# Designing a minibinder against an Aha1-like domain protein

The target is the Activator of Hsp90 ATPase homologue 1/2-like C-terminal domain-containing protein from a Marinilabiliales bacterium.

Target sequence: MKTINIQKTIYTSANTVFSHLTEQDKLMLWFAPQVIAVPSKNTIAAFAFGSEVNFKMKITEFEKDKLLEWLCVDGKIDWLNSVVKFSLEVASEGKTVLKFRHSKLDDHEKFDLWKSSWKSYLSQLKIRCESDK

Starting binder sequence: SRLRFNKFALAALRAMGFSIDFGLTDADLERMSAEEFVARVVRRLRRAAREQPDQREIIELYERAFLRLYRRYRQ

Computed backbone of the complex, before any changes:
């Protein structure tokens, strides 16, 4: 099993970052063009980058402005049973540190591709959060 | 596209763990307009919310999420 760890400093409030991680329309700004999501523990969000659902994530932890955790429960990508965790820490007013972790991934040559993809998505998350005053 | 919207939305809603029969086949999804599809899904979600009062709030949240996705495709 392998783990991706990424840290980003985002110059906005933790509330703004958390809303972009949990709200359907804001997820579509940085992560996937098609999303159905309800921001509540134990709900399942579905994501598509093309014509079919790429993966489904069950929200296993939901602590407003602090913690979001997803369990991958379905999908065409080799992410089944992997865990995605977003941890937010307020560094100062208008400055939030995001600690990202994607764990329980298969030891696969695609690992570097997935890590590169997450770096790109989280850079877009930062851009969108900082643009949303 | 219409077919991509119909297919994604139905697949996503079926994954939610509710016992909801939408009464839709793959052939229906290929034939139906988005408007007909949305009307059927909303009717079945509202019926499910009435029949499953312990899950009413969460079903209503999924209805709103679904309708937001539809409005985005209409724009």
């Amino acid at each position: 099993m392998k783990t991706i760890n990424i840290q980003k400093t985002i110059y906005t409030s933790a509330n703004t970052v958390f809303s972009h991680l949990t709200e359907q329309d804001k997820l579509m700004l940085w992560f996937a063009p098609q999303v159905i999501a309800v921001p509540s523990k134990n709900t399942i969000a579905a994501f598509a980058f093309g014509s079919e659902v790429n993966f489904k994530m069950k929200i296993t932890e939901f602590e407003k402005d602090k913690l979001l955790e997803w369990l991958c429960v379905d999908g065409k990508i080799d992410w089944l049973n992997s865990v995605v965790k977003f941890s937010l820490e307020v560094a100062s007013e208008g400055k939030t540190v995001l600690k990202f972790r994607h764990s329980k991934l298969d030891d696969h040559e695609k690992f570097d591709l997935w890590k590169s993809s997450w770096k790109s998505y989280l850079s877009q998350l930062k851009i969108r959060c900082e643009s949303d005053k | 596209s219409r077919l991509r919207f119909n297919k994604f939305a139905l697949a996503a809603l079926r994954a939610m763990g509710f016992s909801i029969d939408f009464g839709l086949t793959d052939a229906d999804l290929e034939r139906m307009s988005a408007e007909e599809f949305v009307a059927r899904v909303v009717r079945r979600l509202r019926r499910a919310a009435r029949e499953q009062p312990d899950q009413r709030e969460i079903i209503e949240l999924y209805e709103r999420a679904f309708l937001r996705l539809y409005r985005r495709y209409r724009q």

All structures and outcomes here are computed rather than measured, and real binding may differ.

## Round 1: Y62H/A65S

In the prediction, Y62H/A65S renders the binder far less sticky toward the target. In the starting design, binder Tyr62 rests against target Ile36 and Val38 and hydrogen-bonds to the backbone of target Ile44, while the backbone of binder Ala65 bonds to target Gln24. The variant cannot be placed reliably on the target. Histidine is shorter and more polar than tyrosine, and serine is less favorable in a helix than alanine, so either could be responsible. We keep the starting design.

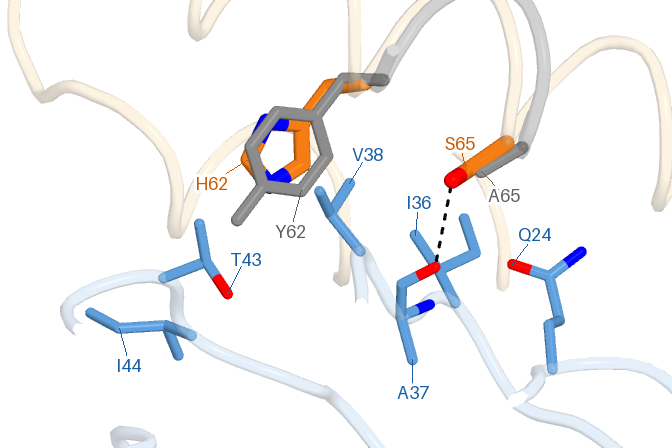
Y62H/A65S near target Gln24, Ile36, Val38 and Ile44, with old side chains in gray, new ones in orange and target residues in blue. Each close-up shows one of several predicted models, with close polar atoms joined by dashes; the discussion ignores those that don't recur across predictions.

## Round 2: R68P

The predicted affinity of the R68P variant is much lower than that of the best design so far. Binder Arg68, in the fourth helix, lies against target Asp25, but with proline no dependable binding arrangement emerges. Proline lacks the backbone NH that a helix needs, so it probably distorts the segment that also carries binder Tyr62 and Ala65. Arg68 stays.

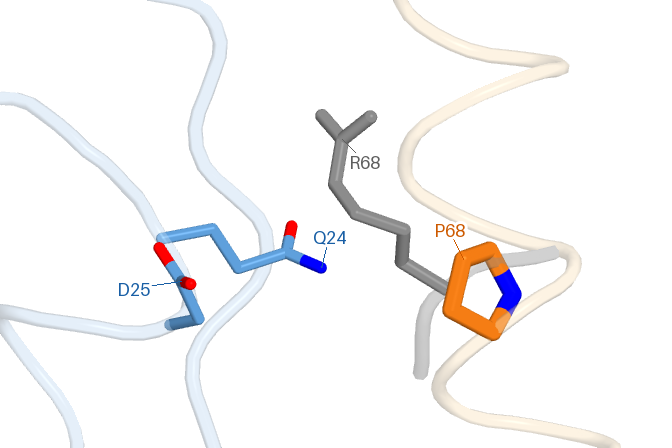
R68P with target Gln24 and Asp25.

## Round 3: R4E

Given R4E, the variant is expected to roughly equal the best design so far in binding the target. Arg4, in the binder's first helix, touches the target loop at Gly50 and Ser51, whereas glutamate reaches only Ser51. Both loop residues are uncharged, which may be why reversing the charge matters so little. The replacement is not carried forward.

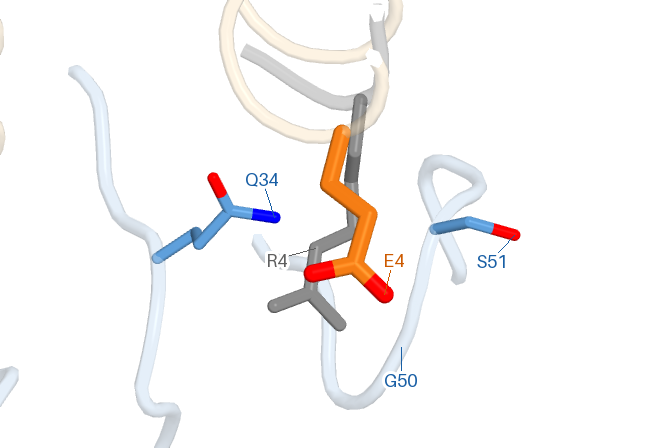
R4E with target Gln34, Gly50 and Ser51.

## Round 4: N6Q/S19D

Modelled binding after N6Q/S19D moves sharply upward, and this variant becomes the best design so far. Neither binder position, 6 in the first helix or 19 in a loop, makes steady contact with the target before or after. Elsewhere, binder Arg4 gains target Gln34, while binder Met16 loses target Ile44 and binder Leu69 loses target Met28.

These shifts do not explain so large a gain. Glutamine suits a helix better than asparagine, so a steadier binder fold is one possibility, but we cannot credit either replacement alone.

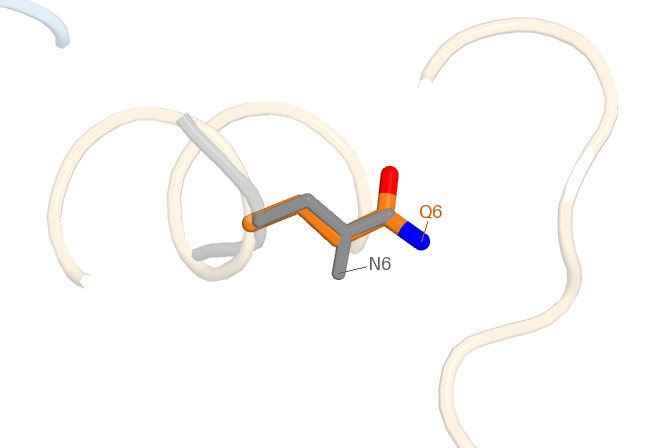
N6Q, with no target residue close enough to be drawn.

## Round 5: M16L

M16L seems to diminish the predicted affinity. Met16, in a binder loop, has no steady target contact at this stage, and leucine does reach target Ile44. However, binder Arg4 loses target Gln34 and binder Ala12 loses target Ile36. The branched side chain may win its contact by nudging the first helix out of position, so a new contact need not be a net gain. We retain Met16.

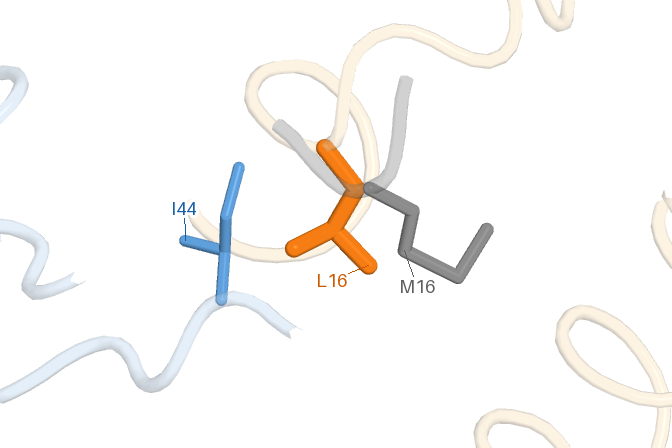
M16L with target Ile44.

## Round 6: F8Y

By computation, F8Y leaves the binder much less sticky toward the target. Phe8, in the binder's first helix, lies on a largely hydrophobic patch of target strands: Gln34, Val35, Ile36, Ala46, Phe47, Ala48 and Val53. Tyrosine forms hydrogen bonds to the backbone of Ile36 and Ala46, but gives up the snug fit against Ala46 and Phe47. Binder Arg4 also loses target Gln34, while binder Met16 regains target Ile44.

The new bonds probably cannot repay the cost of burying a hydroxyl and shifting the ring. Phe8 stays.

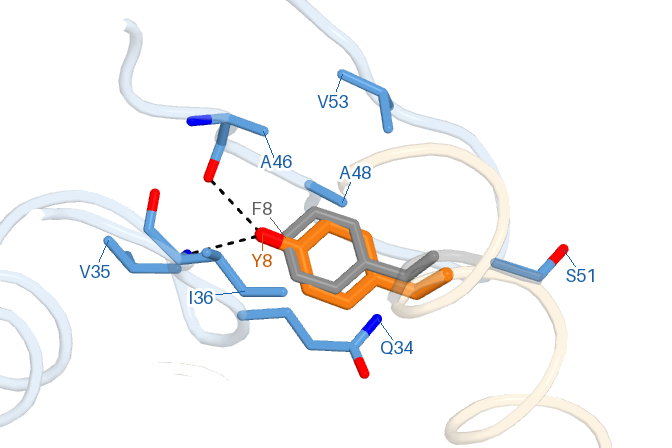
F8Y with target Gln34, Val35, Ile36, Ala46, Ala48 and Val53.

## Round 7: Y73F

The Y73F variant's computed affinity is about the same as that of the best design so far. Position 73 lies near the end of the binder's fourth helix, and neither ring touches the target consistently. The hydroxyl appears dispensable here, though the replacement is not adopted.

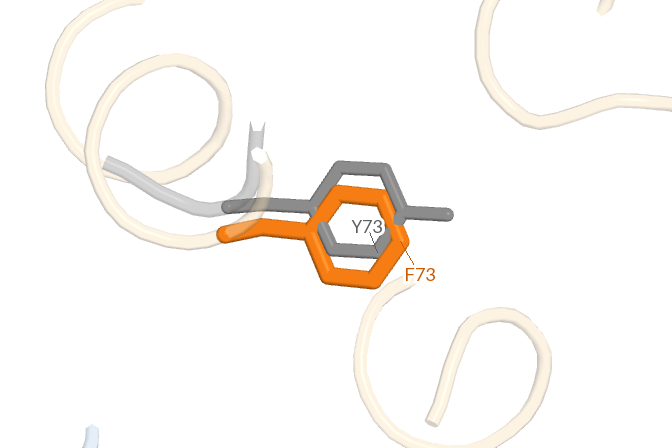
Y73F, with no target residue near enough to show.

## Round 8: A12L/L61Q

With A12L/L61Q, the variant is expected to fall far short of the best design so far in binding. In the binder's first helix, Ala12 touches target Ile36, and leucine extends to target Ala46 as well. In the fourth helix, glutamine keeps Leu61's contact with target Val38, but sets a polar group beside a hydrophobic one. Binder Ala65 gains target Ile36, yet binder Phe8 loses target Val35 and Ala46, and binder Arg4 loses target Gln34.

Leu12 may crowd Phe8 off its patch, or Gln61 may weaken the hydrophobic fit. This round cannot separate the two, and neither is kept.

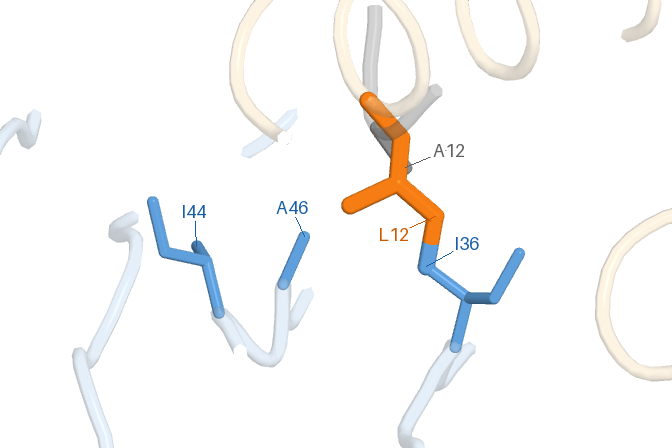
A12L with target Ile36, Ile44 and Ala46.

## Round 9: V41A

According to the model, binding after V41A moves neither clearly up nor down. Position 41, in the binder's third helix, has no steady target contact as valine or alanine. Binder Arg4 loses target Gln34, apparently at little cost. The best design so far is unchanged.

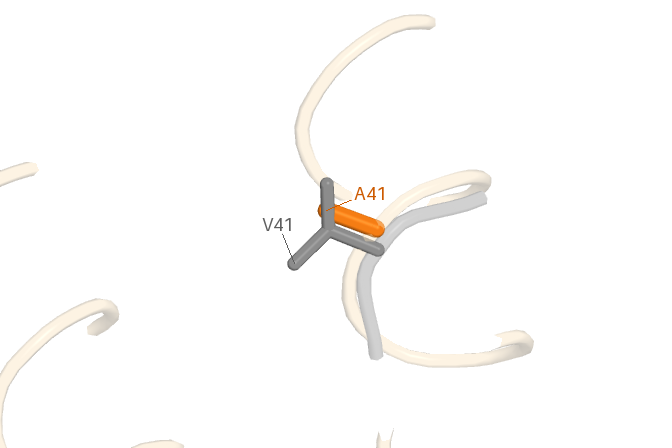
V41A, with no target residue within drawing range.

## Round 10: A65F

A65F is predicted to diminish affinity greatly. The binder's backbone hydrogen bond to target Gln24 survives, and the new ring presses against target Gln24, Ala37, Val38 and Pro39. Binder Met16 picks up target Ile44, but binder Ala12 loses target Ile36. The added contacts do not account for the drop, although a bulky ring so close to the target may wedge the binder into a poorer position. We keep Ala65.

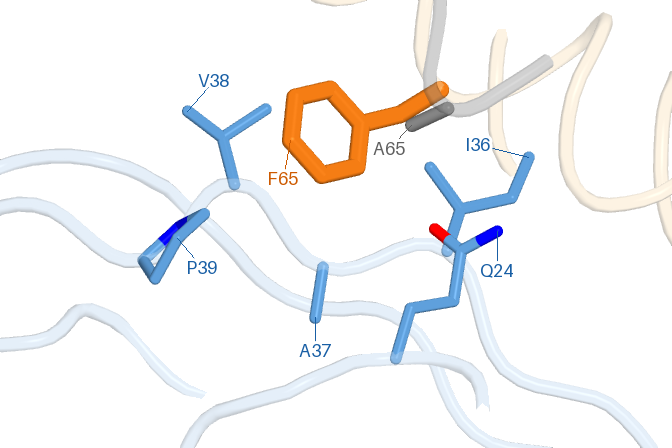
A65F with target Gln24, Ile36, Ala37, Val38 and Pro39.

## Round 11: F8A

F8A makes the modelled binder far less sticky toward the target. Binder Phe8 covers the target patch around Ile36, Phe47 and Val53, and with alanine the binder has no trustworthy position on the target. A methyl group presumably cannot fill the space the ring leaves, which marks Phe8 as a likely anchor. The replacement is dropped.

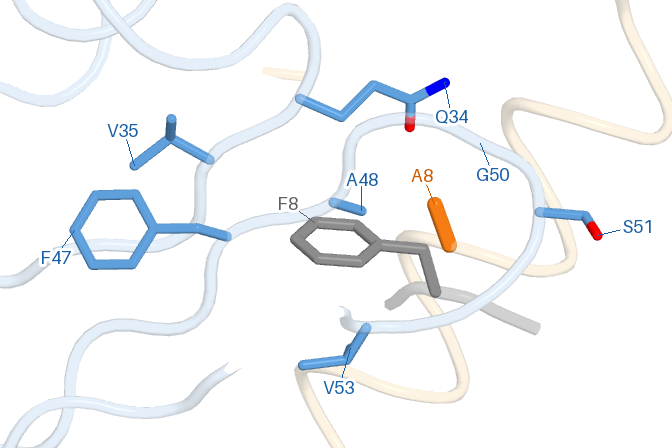
F8A with target Gln34, Val35, Phe47, Ala48 and Val53.

## Round 12: R68L

Predicted affinity for the R68L variant is essentially that of the best design so far. Binder Arg68 now only grazes target Gln24, Asp25 and Ala37, and leucine brushes Gln24 and Asp25. The positive charge seems to contribute little. Since leucine suits a helix, this supports the inference that proline's effect in round 2 comes from the backbone. Arg68 remains.

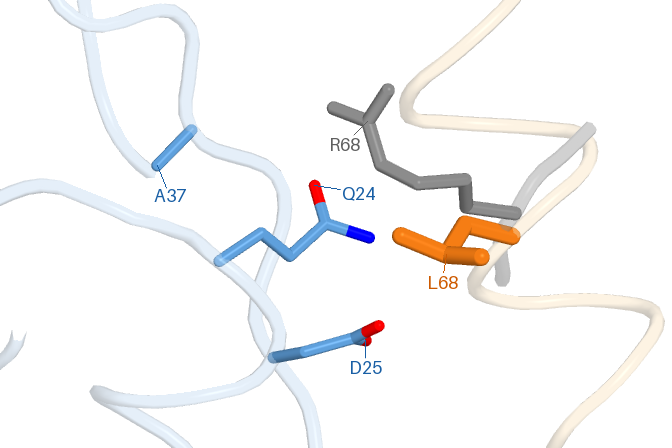
R68L with target Gln24, Asp25 and Ala37.

## Round 13: F8H/L61Q

Given F8H/L61Q, binding is expected to fall well below that of the best design so far. Binder Phe8 on the strand patch and binder Leu61 against target Val38 both become more polar, and no convincing complex is predicted. Histidine's smaller, polar ring is a plausible cause given rounds 6 and 11, but Gln61 may share the responsibility. Neither is carried forward.

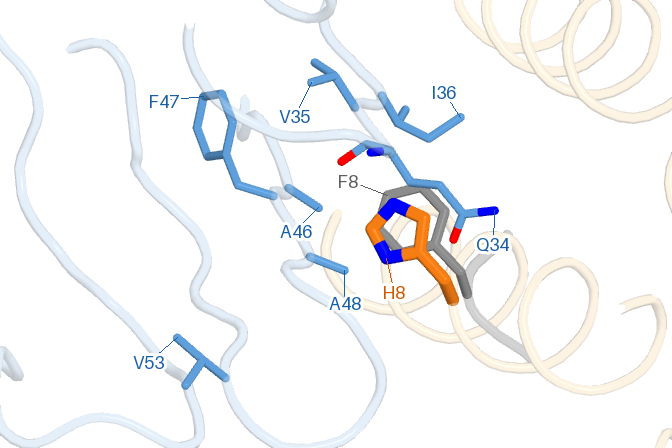
F8H with target Gln34, Val35, Ile36, Ala46, Phe47, Ala48 and Val53.

## Round 14: A15L

After A15L, computed binding moves upward, giving a new best design so far. Ala15, in the loop after the binder's first helix, sits against target Lys56, while leucine only skims target Ile44, Lys56 and Asp74. The firmer changes are nearby. The backbone of binder Ala11 bonds to target Lys56, binder Met16 returns to target Ile44, and binder Leu13 replaces Ala12 against target Ile36. Leucine therefore seems to help by reseating this stretch of the binder.

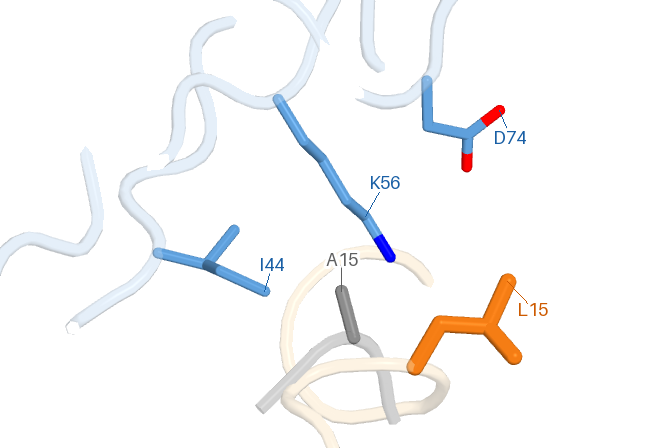
A15L with target Ile44, Lys56 and Asp74.

## Round 15: V41A

V41A, now made alongside Leu15, appears to enhance the predicted affinity and joins the best design so far. Binder position 41 still makes no steady target contact, but the backbone of binder Arg14 gains a hydrogen bond to target Lys56. A smaller side chain may let the binder's helices settle differently. The same replacement is neutral in round 9, so its value seems to depend on the surrounding sequence.

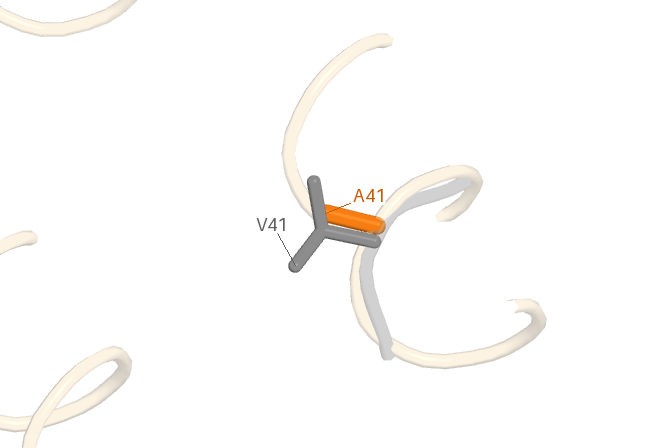
V41A, with no target residue close enough to appear.

## Round 16: L13M

In the model, L13M renders the binder much less sticky toward the target. Leu13, in the binder's first helix, nestles against target Ile36, whereas methionine holds no steady contact. Binder Leu69 regains target Met28, evidently without compensating. Leucine's compact, branched shape probably fits Ile36 better than a flexible chain does, and we keep it.

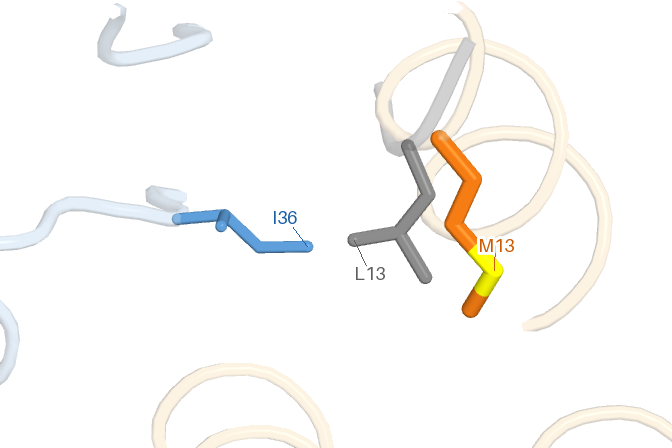
L13M with target Ile36.

## The resulting design

The best design overall carries N6Q/A15L/S19D/V41A. It is predicted to bind far better than the starting design, with a confidently modelled interface.

Final binder sequence: SRLRFQKFALAALRLMGFDIDFGLTDADLERMSAEEFVARAVRRLRRAAREQPDQREIIELYERAFLRLYRRYRQ

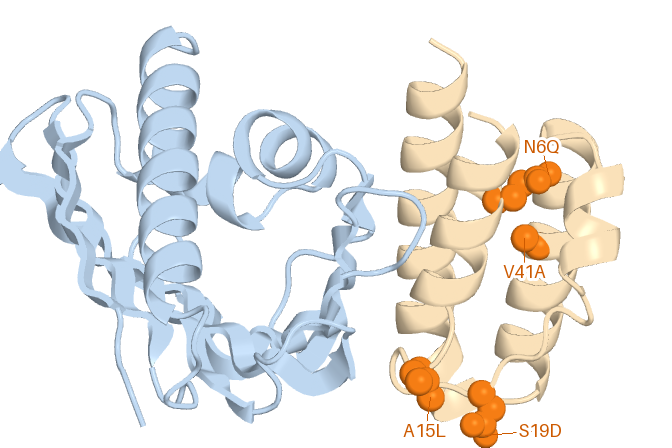
The whole final complex, with the target in pale blue, the binder in pale orange and side chains that differ from the start as orange spheres.

## What this target wants from a binder

The predictions favor hydrophobic coverage of the target's strands. Binder position 8 needs a nonpolar ring, with phenylalanine preferred over tyrosine or alanine. Target Ile36 gathers binder Phe8, Leu13, Tyr62 and Leu69 around it, and position 13 favors leucine over methionine. Binder Met16, favored over leucine, meets target Ile44. Binder Leu61 and Tyr62 cover target Val38 and seem worth keeping, though neither is ever replaced alone.

Backbone hydrogen bonds complete the modelled interface: binder Ala11, Ala12 and Arg14 to target Lys56, and binder Ala65 to target Gln24. Binder positions 4, 68 and 73 tolerate some change. The predicted gains come from Leu15 at the rim and, away from the target, from the Gln6/Asp19 pair and from Ala41 once Leu15 is present.

The predictions argue against polar groups at position 8, a bulky ring at 65, proline at 68, and extra contacts won by displacing existing ones.